# Fitting a minibinder against a strand and helix of a RidA protein

The surface this binder covers combines a β-strand, the end of a neighbouring helix and several surrounding loops. It belongs to a RidA family protein from a Cryomorphaceae bacterium.

Target sequence: MTKKLDFPFSDATIVNNVIYVAGQVGNIPGTNELVPGGIKEETKQTMKNIEGVLLALGSSMDKVFKCTCMLSDISEWGQMSEEYIKFFKDGKRPSRSAFAGTGLALGAKVEIECWAIK

Starting 73-residue minibinder: MRYRLEPDPDPRYDYKIYVYDDNDNEVLIASYKISKGGIKRARIDEVLPGADEFEAFRIAQRVAEELARRLSQ

Predicted structure:
């Protein structure tokens, strides 16, 4: 397993019982390599990476109350959303903002940050 | 599964926690900053993808919380 590069930030911080998960991309866990397969596969892995961080802090996807989704190409919004929504139970979808920018870390198609209650 | 921990050489964190499966494969390495109020920061350093990673995350979390509890005592 390739060791993850040392980034200039933590994967999450906790302030006043709120977990702030840093923006995650669809990298293979423990590496800086993005999963193959395009926007749907990158979104799926991004959400799994967020879930892993939450579990490492004693939380879960059910406790997520806000996400911000960042895309490199706004035309992929629909495909991203299709995969994203699978990670939340009906009635427990967090508030969400989504937008596109000029580029993301590692050349990712999507980067997602989520906030959760501990 | 089993774990070990060591002081983290990175000054942003206090402990590095290593989790192993029953075959001694390193499943997870995670770094934690702790305080009397609990976990303050975390970074997932390495993960071996697979069914055991879910359990490994929970073990690391439990160990980190126990270390924080000891600071409160």
């Amino acid at each position: 397993m390739t060791k993850k590069l040392d980034f200039p930030f933590s994967d999450a911080t906790i302030v006043n019982n709120v977990i702030y998960v840093a923006g995650q991309v669809g990298n293979i866990p423990g590496t800086n390599e993005l999963v193959p397969g395009g926007i749907k596969e990158e979104t799926k892995q991004t959400m799994k990476n967020i879930e892993g961080v939450l579990l490492a802090l004693g939380s879960s996807m059910d406790k997520v109350f806000k996400c911000t989704c960042m895309l490199s190409d706004i035309s992929e919004w629909g495909q991203m959303s299709e995969e994203y929504i699978k990670f939340f139970k009906d009635g427990k979808r967090p508030s969400r903002s989504a937008f596109a920018g000029t580029g993301l870390a590692l050349g990712a198609k999507v980067e997602i940050e989520c906030w959760a209650i501990k | 599964m089993r774990y070990r921990l060591e002081p983290d050489p990175d000054p942003r964190y206090d402990y590095k926690i290593y989790v192993y499966d029953d075959n001694d494969n390193e499943v997870l390495i995670a770094s934690y900053k702790i305080s009397k109020g609990g976990i303050k920061r975390a970074r997932i350093d390495e993960v071996l993808p697979g069914a055991d990673e879910f359990e490994a995350f929970r073990i690391a979390q439990r160990v980190a919380e126990e270390l924080a509890r000891r600071l409160s005592q």

In the starting model, the binder's fourth strand pairs with the target strand, while its helix lies against the target helix. All structures and binding changes here are computed, and none is confirmed by measurement.

Each mutant is compared with the parent sequence, the best design so far, and its substitutions carry forward only if it improves on that parent. Residues belong to the binder unless marked as the target's.

## The fourth strand and the nearby helix

Would Tyr20Leu/Arg43Met/Val47Leu compromise the binder's hold on the target? Yes, the hold is predicted to loosen. Arg43 forms a salt bridge with target Asp6, whereas Met43 rests against target Phe99 in a different binding pose. Leu47 loses valine's contact with target Pro29, and position 20 has no steady contact either way. Losing the charge pair may help displace the binder, but no substitution is tested alone.

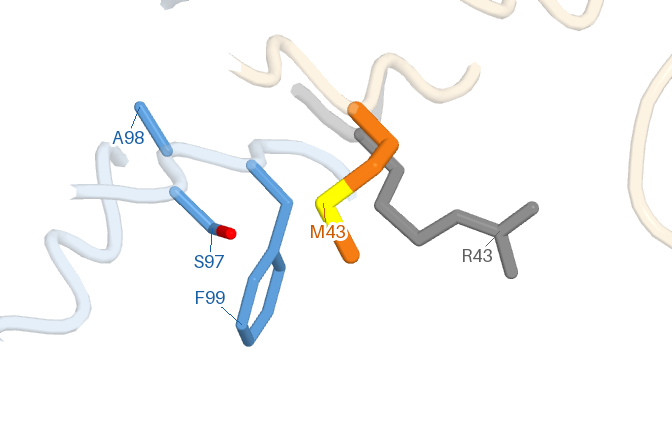
Arg43Met near target Ser97, Ala98 and Phe99, with the old binder laid onto the new pose (old side chain gray, new one orange, target residues blue). Throughout, dashed lines are the polar contacts of just the one model drawn; the description keeps to bonds found in a majority of the models.

Is Lys40Tyr/Arg43Lys/Pro49Arg/Phe54Leu a gain, a loss or a wash? A predicted loss. In the parent, Lys40 pairs with the backbone of target Ile14, Arg43 bridges to target Asp6, Pro49 grazes target Pro29, and Phe54 leans on the target helix. The mutant cannot be placed reliably, so the cause stays open.

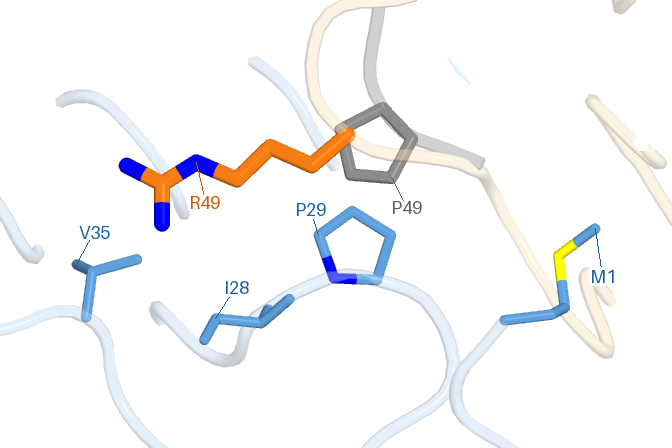
Pro49Arg with target Met1, Ile28, Pro29 and Val35.

Which better describes Phe54Thr, a stronger binder than the parent sequence or a weaker one? A stronger one, by prediction. On the binder helix, Phe54 touches target Glu51 and Leu55, while threonine keeps only the leucine contact. A compact, partly polar side chain may suit this spot beside an acidic residue better than a large ring does. Thr54 joins the parent sequence.

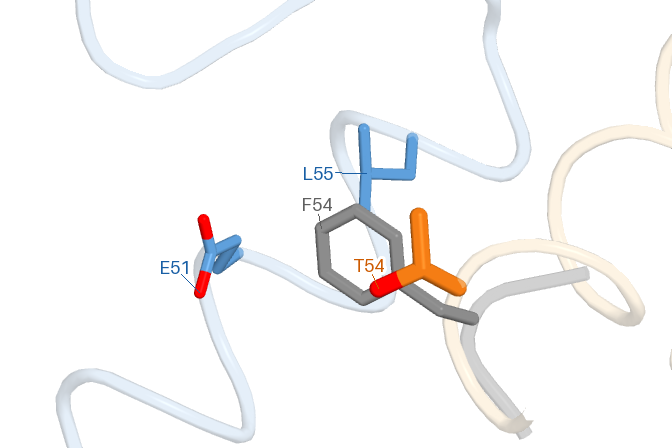
Phe54Thr beside target Glu51 and Leu55.

## The strand pairing and its flanking loops

Does Tyr13His/Tyr32Phe/Ala42Leu/Arg58Gln reduce affinity? Yes, predicted affinity falls sharply, and no dependable pose emerges. Tyr32 hydrogen-bonds to the backbone of target Ala56, and Ala42 pairs with target Ala12 while nestling against target Leu57. Tyr13 and Arg58 make only glancing contacts. Phenylalanine lacks tyrosine's hydroxyl and leucine may crowd the paired strands, so either could contribute.

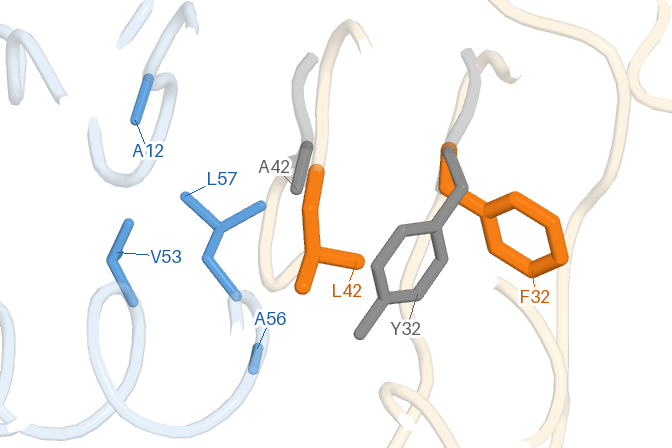
Ala42Leu/Tyr32Phe laid onto the parent's pose, with target Ala12, Val53, Ala56 and Leu57.

How does Lys40Glu compare with the parent sequence? It is expected to underperform. Both residues make the same backbone hydrogen bond with target Ile14. The side chain's charge reverses, but the contacts do not explain the decline.

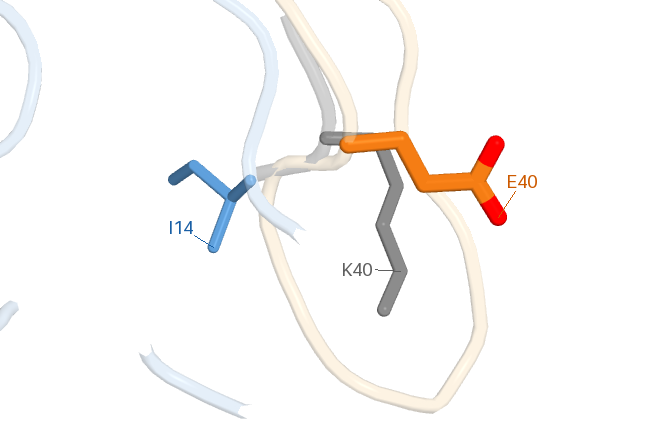
Lys40Glu next to target Ile14.

Does Glu46Thr weaken binding? Yes, by a wide margin in the prediction. Glu46, at the end of the fourth strand, only brushes target Gly30, yet the mutant has no trustworthy placement. So slight a contact does not account for the size of the loss in this parent.

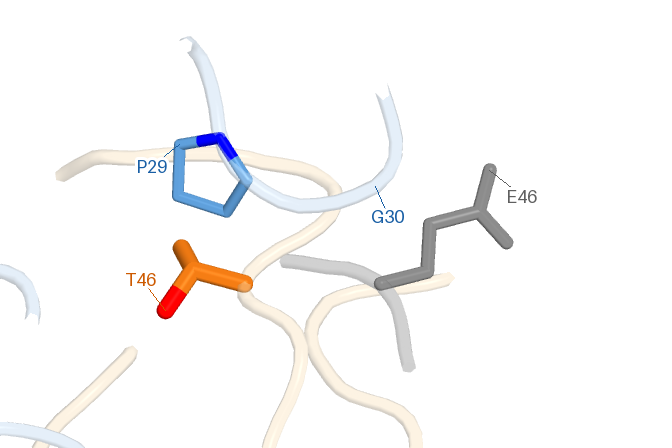
Glu46Thr laid onto the parent's pose, near target Pro29 and Gly30.

Would Arg12Lys/Tyr13Phe/Arg58Lys loosen the binder's grip? Yes, the modelled grip is weaker. In the binder's loop, Arg12 forms a salt bridge with target Asp6, and Lys12 reaches target Asp11 as well. Positions 13 and 58 still skim target Asp11 and Leu55, respectively. Nothing here explains the loss, and an extra salt bridge evidently need not mean a better design.

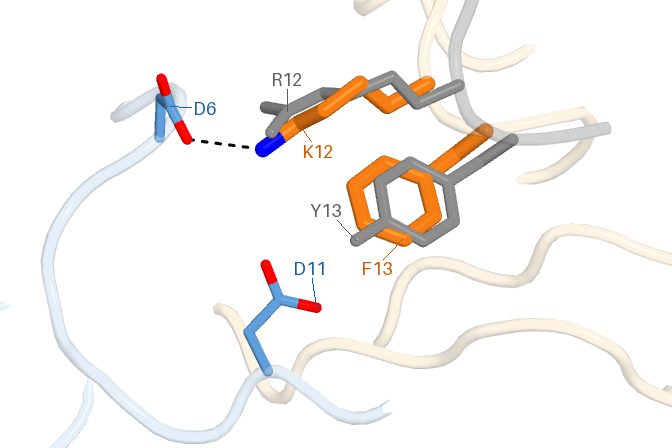
Arg12Lys/Tyr13Phe with target Asp6 and Asp11.

## The helix face and the strand beside it

Is Arg41Tyr/Phe57Leu/Arg58Leu/Gln61Leu a gain, a loss or a wash? A large computed loss, with no reliable pose. Phe57 covers target Gly52, Leu55 and Ala56, and Gln61 continues across target Ala56, Leu57 and Gly58. Arg41 lies against target Thr13, while Arg58 hardly reaches the target. Glycine and alanine leave room on a helix for a broad ring, which leucine may fill poorly, though any of the substitutions could be responsible.

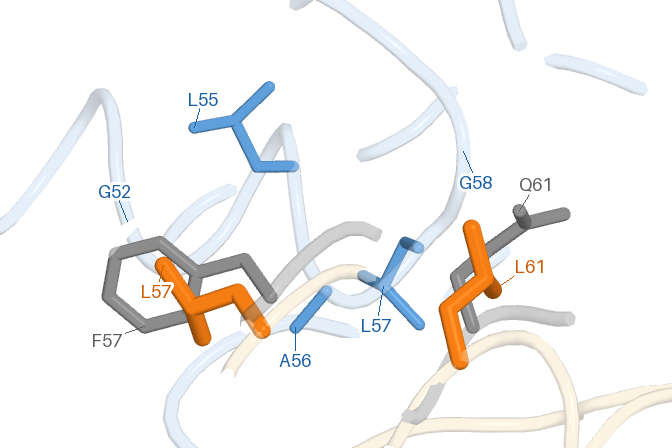
Phe57Leu/Gln61Leu against target Gly52, Leu55, Ala56, Leu57 and Gly58.

Is Lys40Met a stronger binder than the parent sequence, or a weaker one? A weaker one, as modelled. The backbone bond to target Ile14 again survives. Since both a neutral and an acidic replacement lose ground, this parent may benefit from lysine's charge, although no contact shows how.

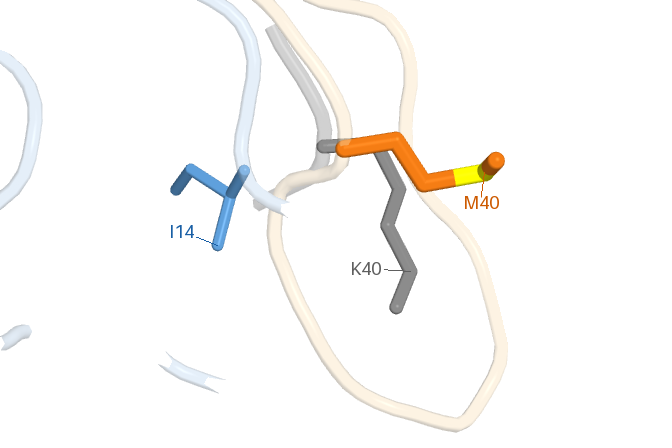
Lys40Met next to target Ile14.

Does Ile39Tyr/Arg41Leu/Glu65Trp lower affinity? Yes, computed affinity drops steeply, and the binder's position becomes uncertain. In the parent, Ile39 sits against target Ile14 and Leu57, Arg41 meets target Thr13, and Glu65 forms a salt bridge with target Lys118. Tryptophan cannot keep that charge pair, and tyrosine may fit the aliphatic patch poorly, but their effects cannot be separated.

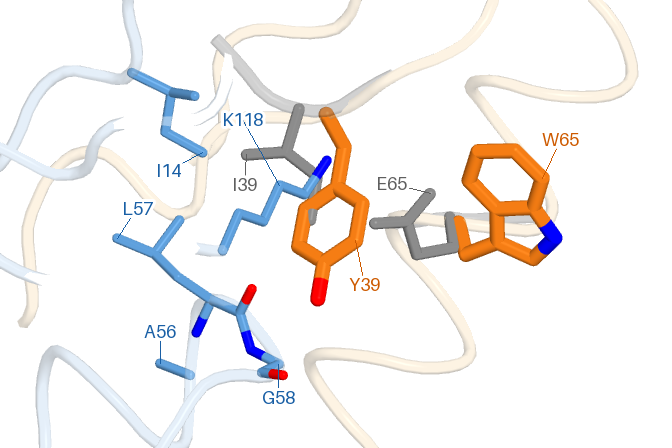
Ile39Tyr/Glu65Trp laid onto the parent's pose, with target Ile14, Ala56, Leu57, Gly58 and Lys118.

How does Arg43Lys/Thr54Ile/Gln61Tyr/Ser72Asn fare against the parent sequence? It is predicted to roughly match it, so the parent stays. Arg43, which in this parent only grazes target Phe9 and Asp11, gives way to a lysine that bridges to target Asp6. Ile54 keeps the contact with target Leu55, Tyr61 covers the same residues as glutamine, and position 72 stays out of the interface. The helix face seems to tolerate these changes, unless gains and losses cancel.

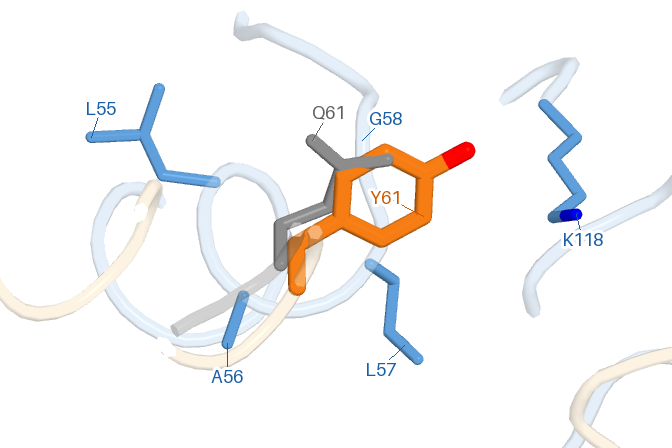
Gln61Tyr with target Leu55, Ala56, Leu57, Gly58 and Lys118.

## Where the fourth strand meets the target helix

Does Lys40Arg/Ile44Ser/Glu46Gln weaken binding? Yes, predicted binding is far weaker, with no clear pose. The parent's Ile44 rests on target Val53, a hydrophobic contact that small, polar serine would struggle to replace. The changes at position 40, opposite target Ile14, and position 46, near target Gly30, may also matter.

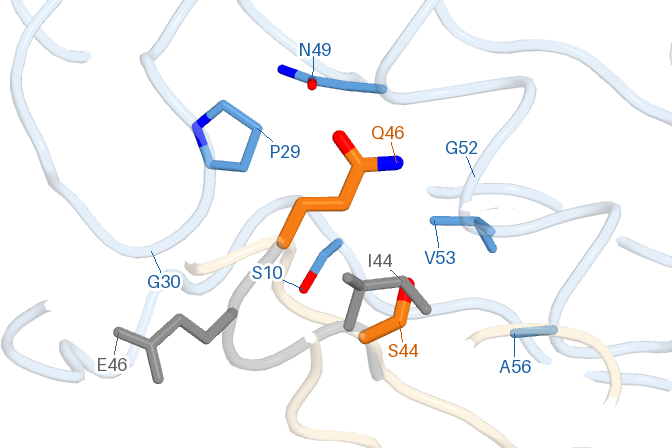
Ile44Ser/Glu46Gln with target Ser10, Pro29, Gly30, Asn49, Gly52, Val53 and Ala56.

Would Tyr32Asp/Ile39Ala/Lys40Phe/Ile44Leu compromise the hold? Yes, the model suggests severely, and it cannot settle on a placement. Aspartate is probably too short for Tyr32's hydrogen bond to target Ala56, and alanine offers target Ile14 and Leu57 less surface than Ile39 does. Position 40 also loses its charge, and Leu44 changes the shape presented to target Val53, so there are several plausible causes.

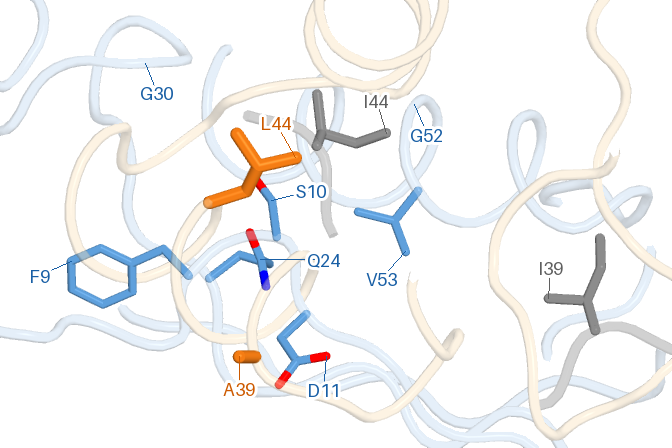
Ile39Ala/Ile44Leu laid onto the parent's pose, with target residues including Phe9, Ser10, Asp11 and Val53.

Is Tyr13Asn/Arg43His/Ile44Asp/Gln61Thr a gain, a loss or a wash? A heavy predicted loss, without a credible pose. Tyr13 and Arg43 touch the target only lightly, whereas Ile44 and Gln61 lie against its helix. Putting a charge beside target Val53 is plausibly costly, and threonine may not span the surface that glutamine covers, though neither change is isolated.

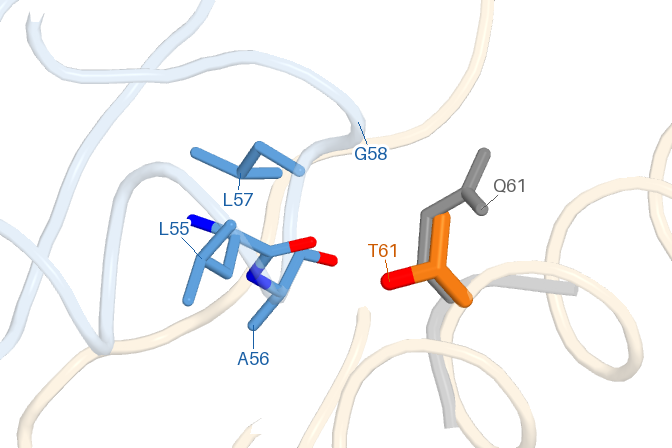
Gln61Thr laid onto the parent's pose, beside target Leu55, Ala56, Leu57 and Gly58.

Which describes Ile44Thr, a stronger binder or a weaker one? A much weaker one, by prediction, with no secure placement. Threonine branches like isoleucine but is smaller and carries a hydroxyl. This single substitution suggests that the contact with target Val53 needs hydrophobic bulk, in keeping with the mutants carrying serine and aspartate here.

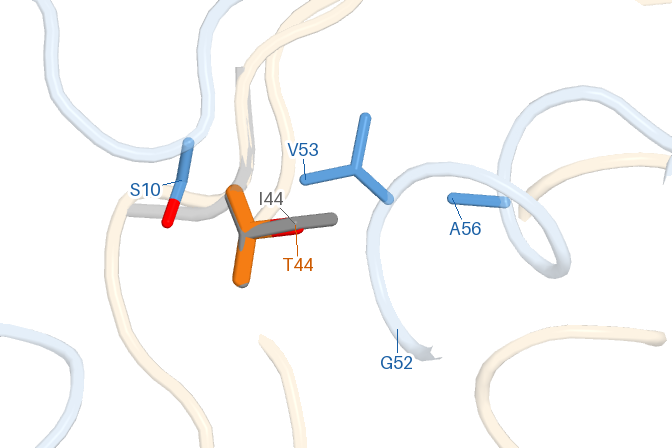
Ile44Thr laid onto the parent's pose, with target Ser10, Gly52, Val53 and Ala56.

## Along the strand to the target's loops

Does Tyr13Asn/Arg41Tyr/Glu46Ser reduce affinity? Yes, expected affinity decreases greatly. Arg41 lies on target Thr13, while Tyr13 and Glu46 just reach target Asp11 and Gly30, respectively. A bulky ring may sit badly at position 41, but without a reliable pose or a single substitution, that remains a guess.

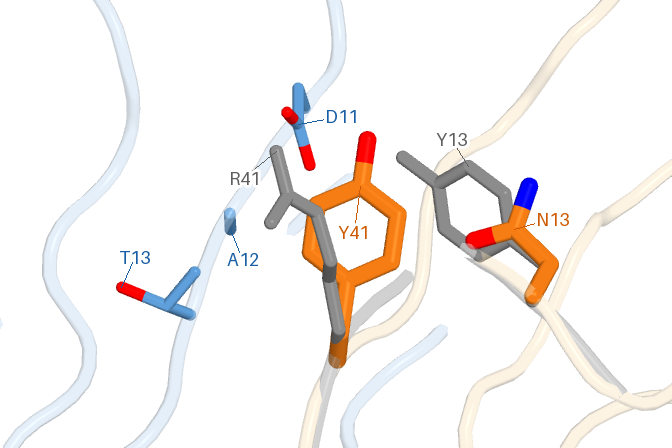
Tyr13Asn/Arg41Tyr laid onto the parent's pose, with target Asp11, Ala12 and Thr13.

How does Lys40Glu/Arg41Ser/Arg43Leu/Gln61His compare with the parent sequence? It is predicted to outperform it, and all four substitutions carry forward. Glu40 keeps the backbone bond to target Ile14, Ser41 still meets target Thr13, and His61 covers target Ala56, Leu57 and Gly58 as glutamine does. Leu43 trades arginine's faint contacts for packing against target Ser10, and Arg12 gains a hydrogen bond to the backbone of target Phe9. Since Lys40Glu alone is unfavorable, its companions presumably offset or alter its effect.

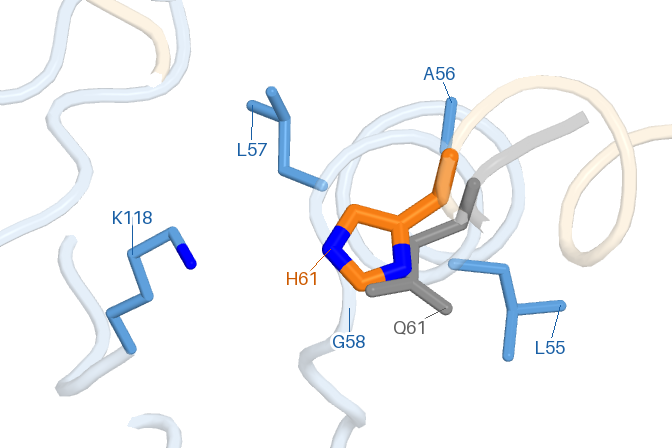
Gln61His with target Leu55, Ala56, Leu57, Gly58 and Lys118.

Does Glu26Leu/Glu46Thr/Ala68Val weaken binding? No, predicted binding strengthens, and this mutant becomes the parent sequence. Where Glu46 lies against target Lys3, Thr46 settles on target Pro29 and makes a backbone hydrogen bond with target Gly30. Positions 26 and 68 have no steady target contact before or after.

Elsewhere, Tyr32 gains packing on target Leu57, Ile44 reaches target Ala56, and Asp45 hydrogen-bonds to target Thr2. The target's Asp6 loses both its salt bridge with Arg12 and its like-charge neighbour Asp10, and Ile39 leaves target Ile14. Glu46Thr alone fares very badly in the earlier parent, so its value appears to depend on the surrounding sequence.

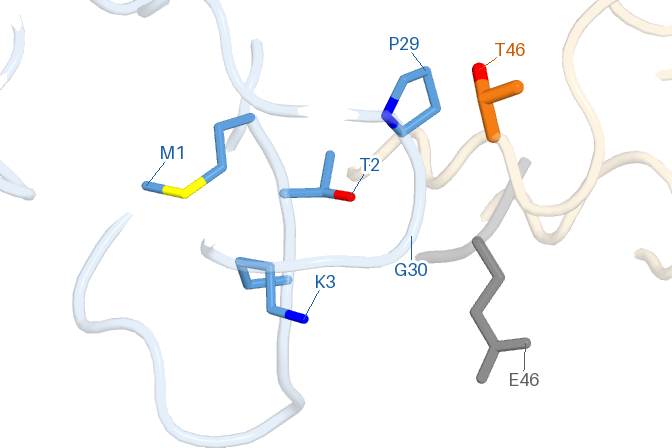
Glu46Thr with target Met1, Thr2, Lys3, Pro29 and Gly30.

Would Glu40His/Ala42Val/His61Phe compromise the binder's hold? Yes, the computed hold is far weaker, with no convincing pose, so the parent stays. Glu40 and Ala42 pair with the target strand, and His61 covers the end of the target helix. Valine may crowd position 42, as suspected for leucine, and phenylalanine lacks histidine's polar atoms, but neither can be singled out.

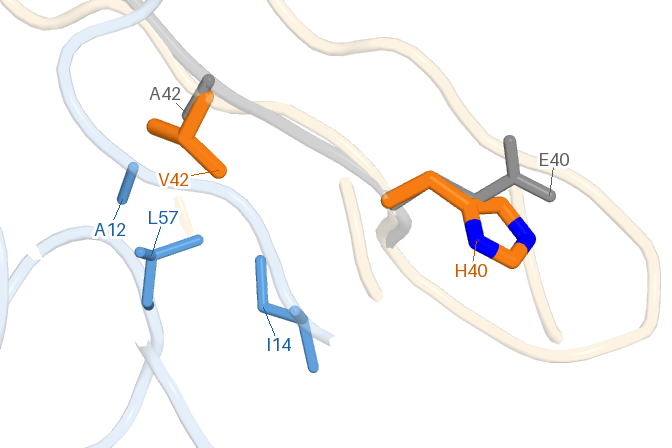
Glu40His/Ala42Val laid onto the parent's pose, with target Ala12, Ile14 and Leu57.

## The interface as a whole

The best design carries Glu26Leu/Lys40Glu/Arg41Ser/Arg43Leu/Glu46Thr/Phe54Thr/Gln61His/Ala68Val. It is predicted to bind far better than the starting design, with a confidently modelled interface.

Its sequence: MRYRLEPDPDPRYDYKIYVYDDNDNLVLIASYKISKGGIESALIDTVLPGADETEAFRIAHRVAEELVRRLSQ

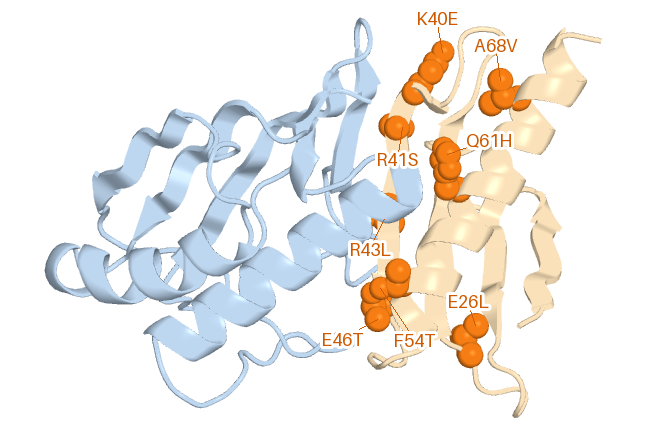
The whole complex, with the target pale blue, the binder pale orange and the side chains that differ from the start as orange spheres.

The predictions favor a binder built on backbone hydrogen bonds, from positions 40, 42 and 44 to target Ile14, Ala12 and Asp11, and from position 46 to target Gly30. The clearest side-chain preference is for hydrophobic Ile44 against target Val53 and Ala56. Small Ala42 and aliphatic Ile39 also look worth keeping, although that evidence comes from combined substitutions.

Against the target helix, the favored design uses aromatic Phe57, a hydrogen-bonding Tyr32 and a compact residue at 54. Position 61 accepts sizeable side chains with polar atoms, such as histidine, glutamine or tyrosine. At the edges, Arg12 bonds to the backbone of target Leu5, Phe7 and Phe9, Tyr13 bonds to target Ser10, and acidic Glu65 pairs with target Lys118.

The predictions argue against polar residues at 44 and, more tentatively, against enlarging 42 or removing the ring at 57. Positions 40 and 46 are best judged in context, because a substitution that hurts alone there can belong to a better combination.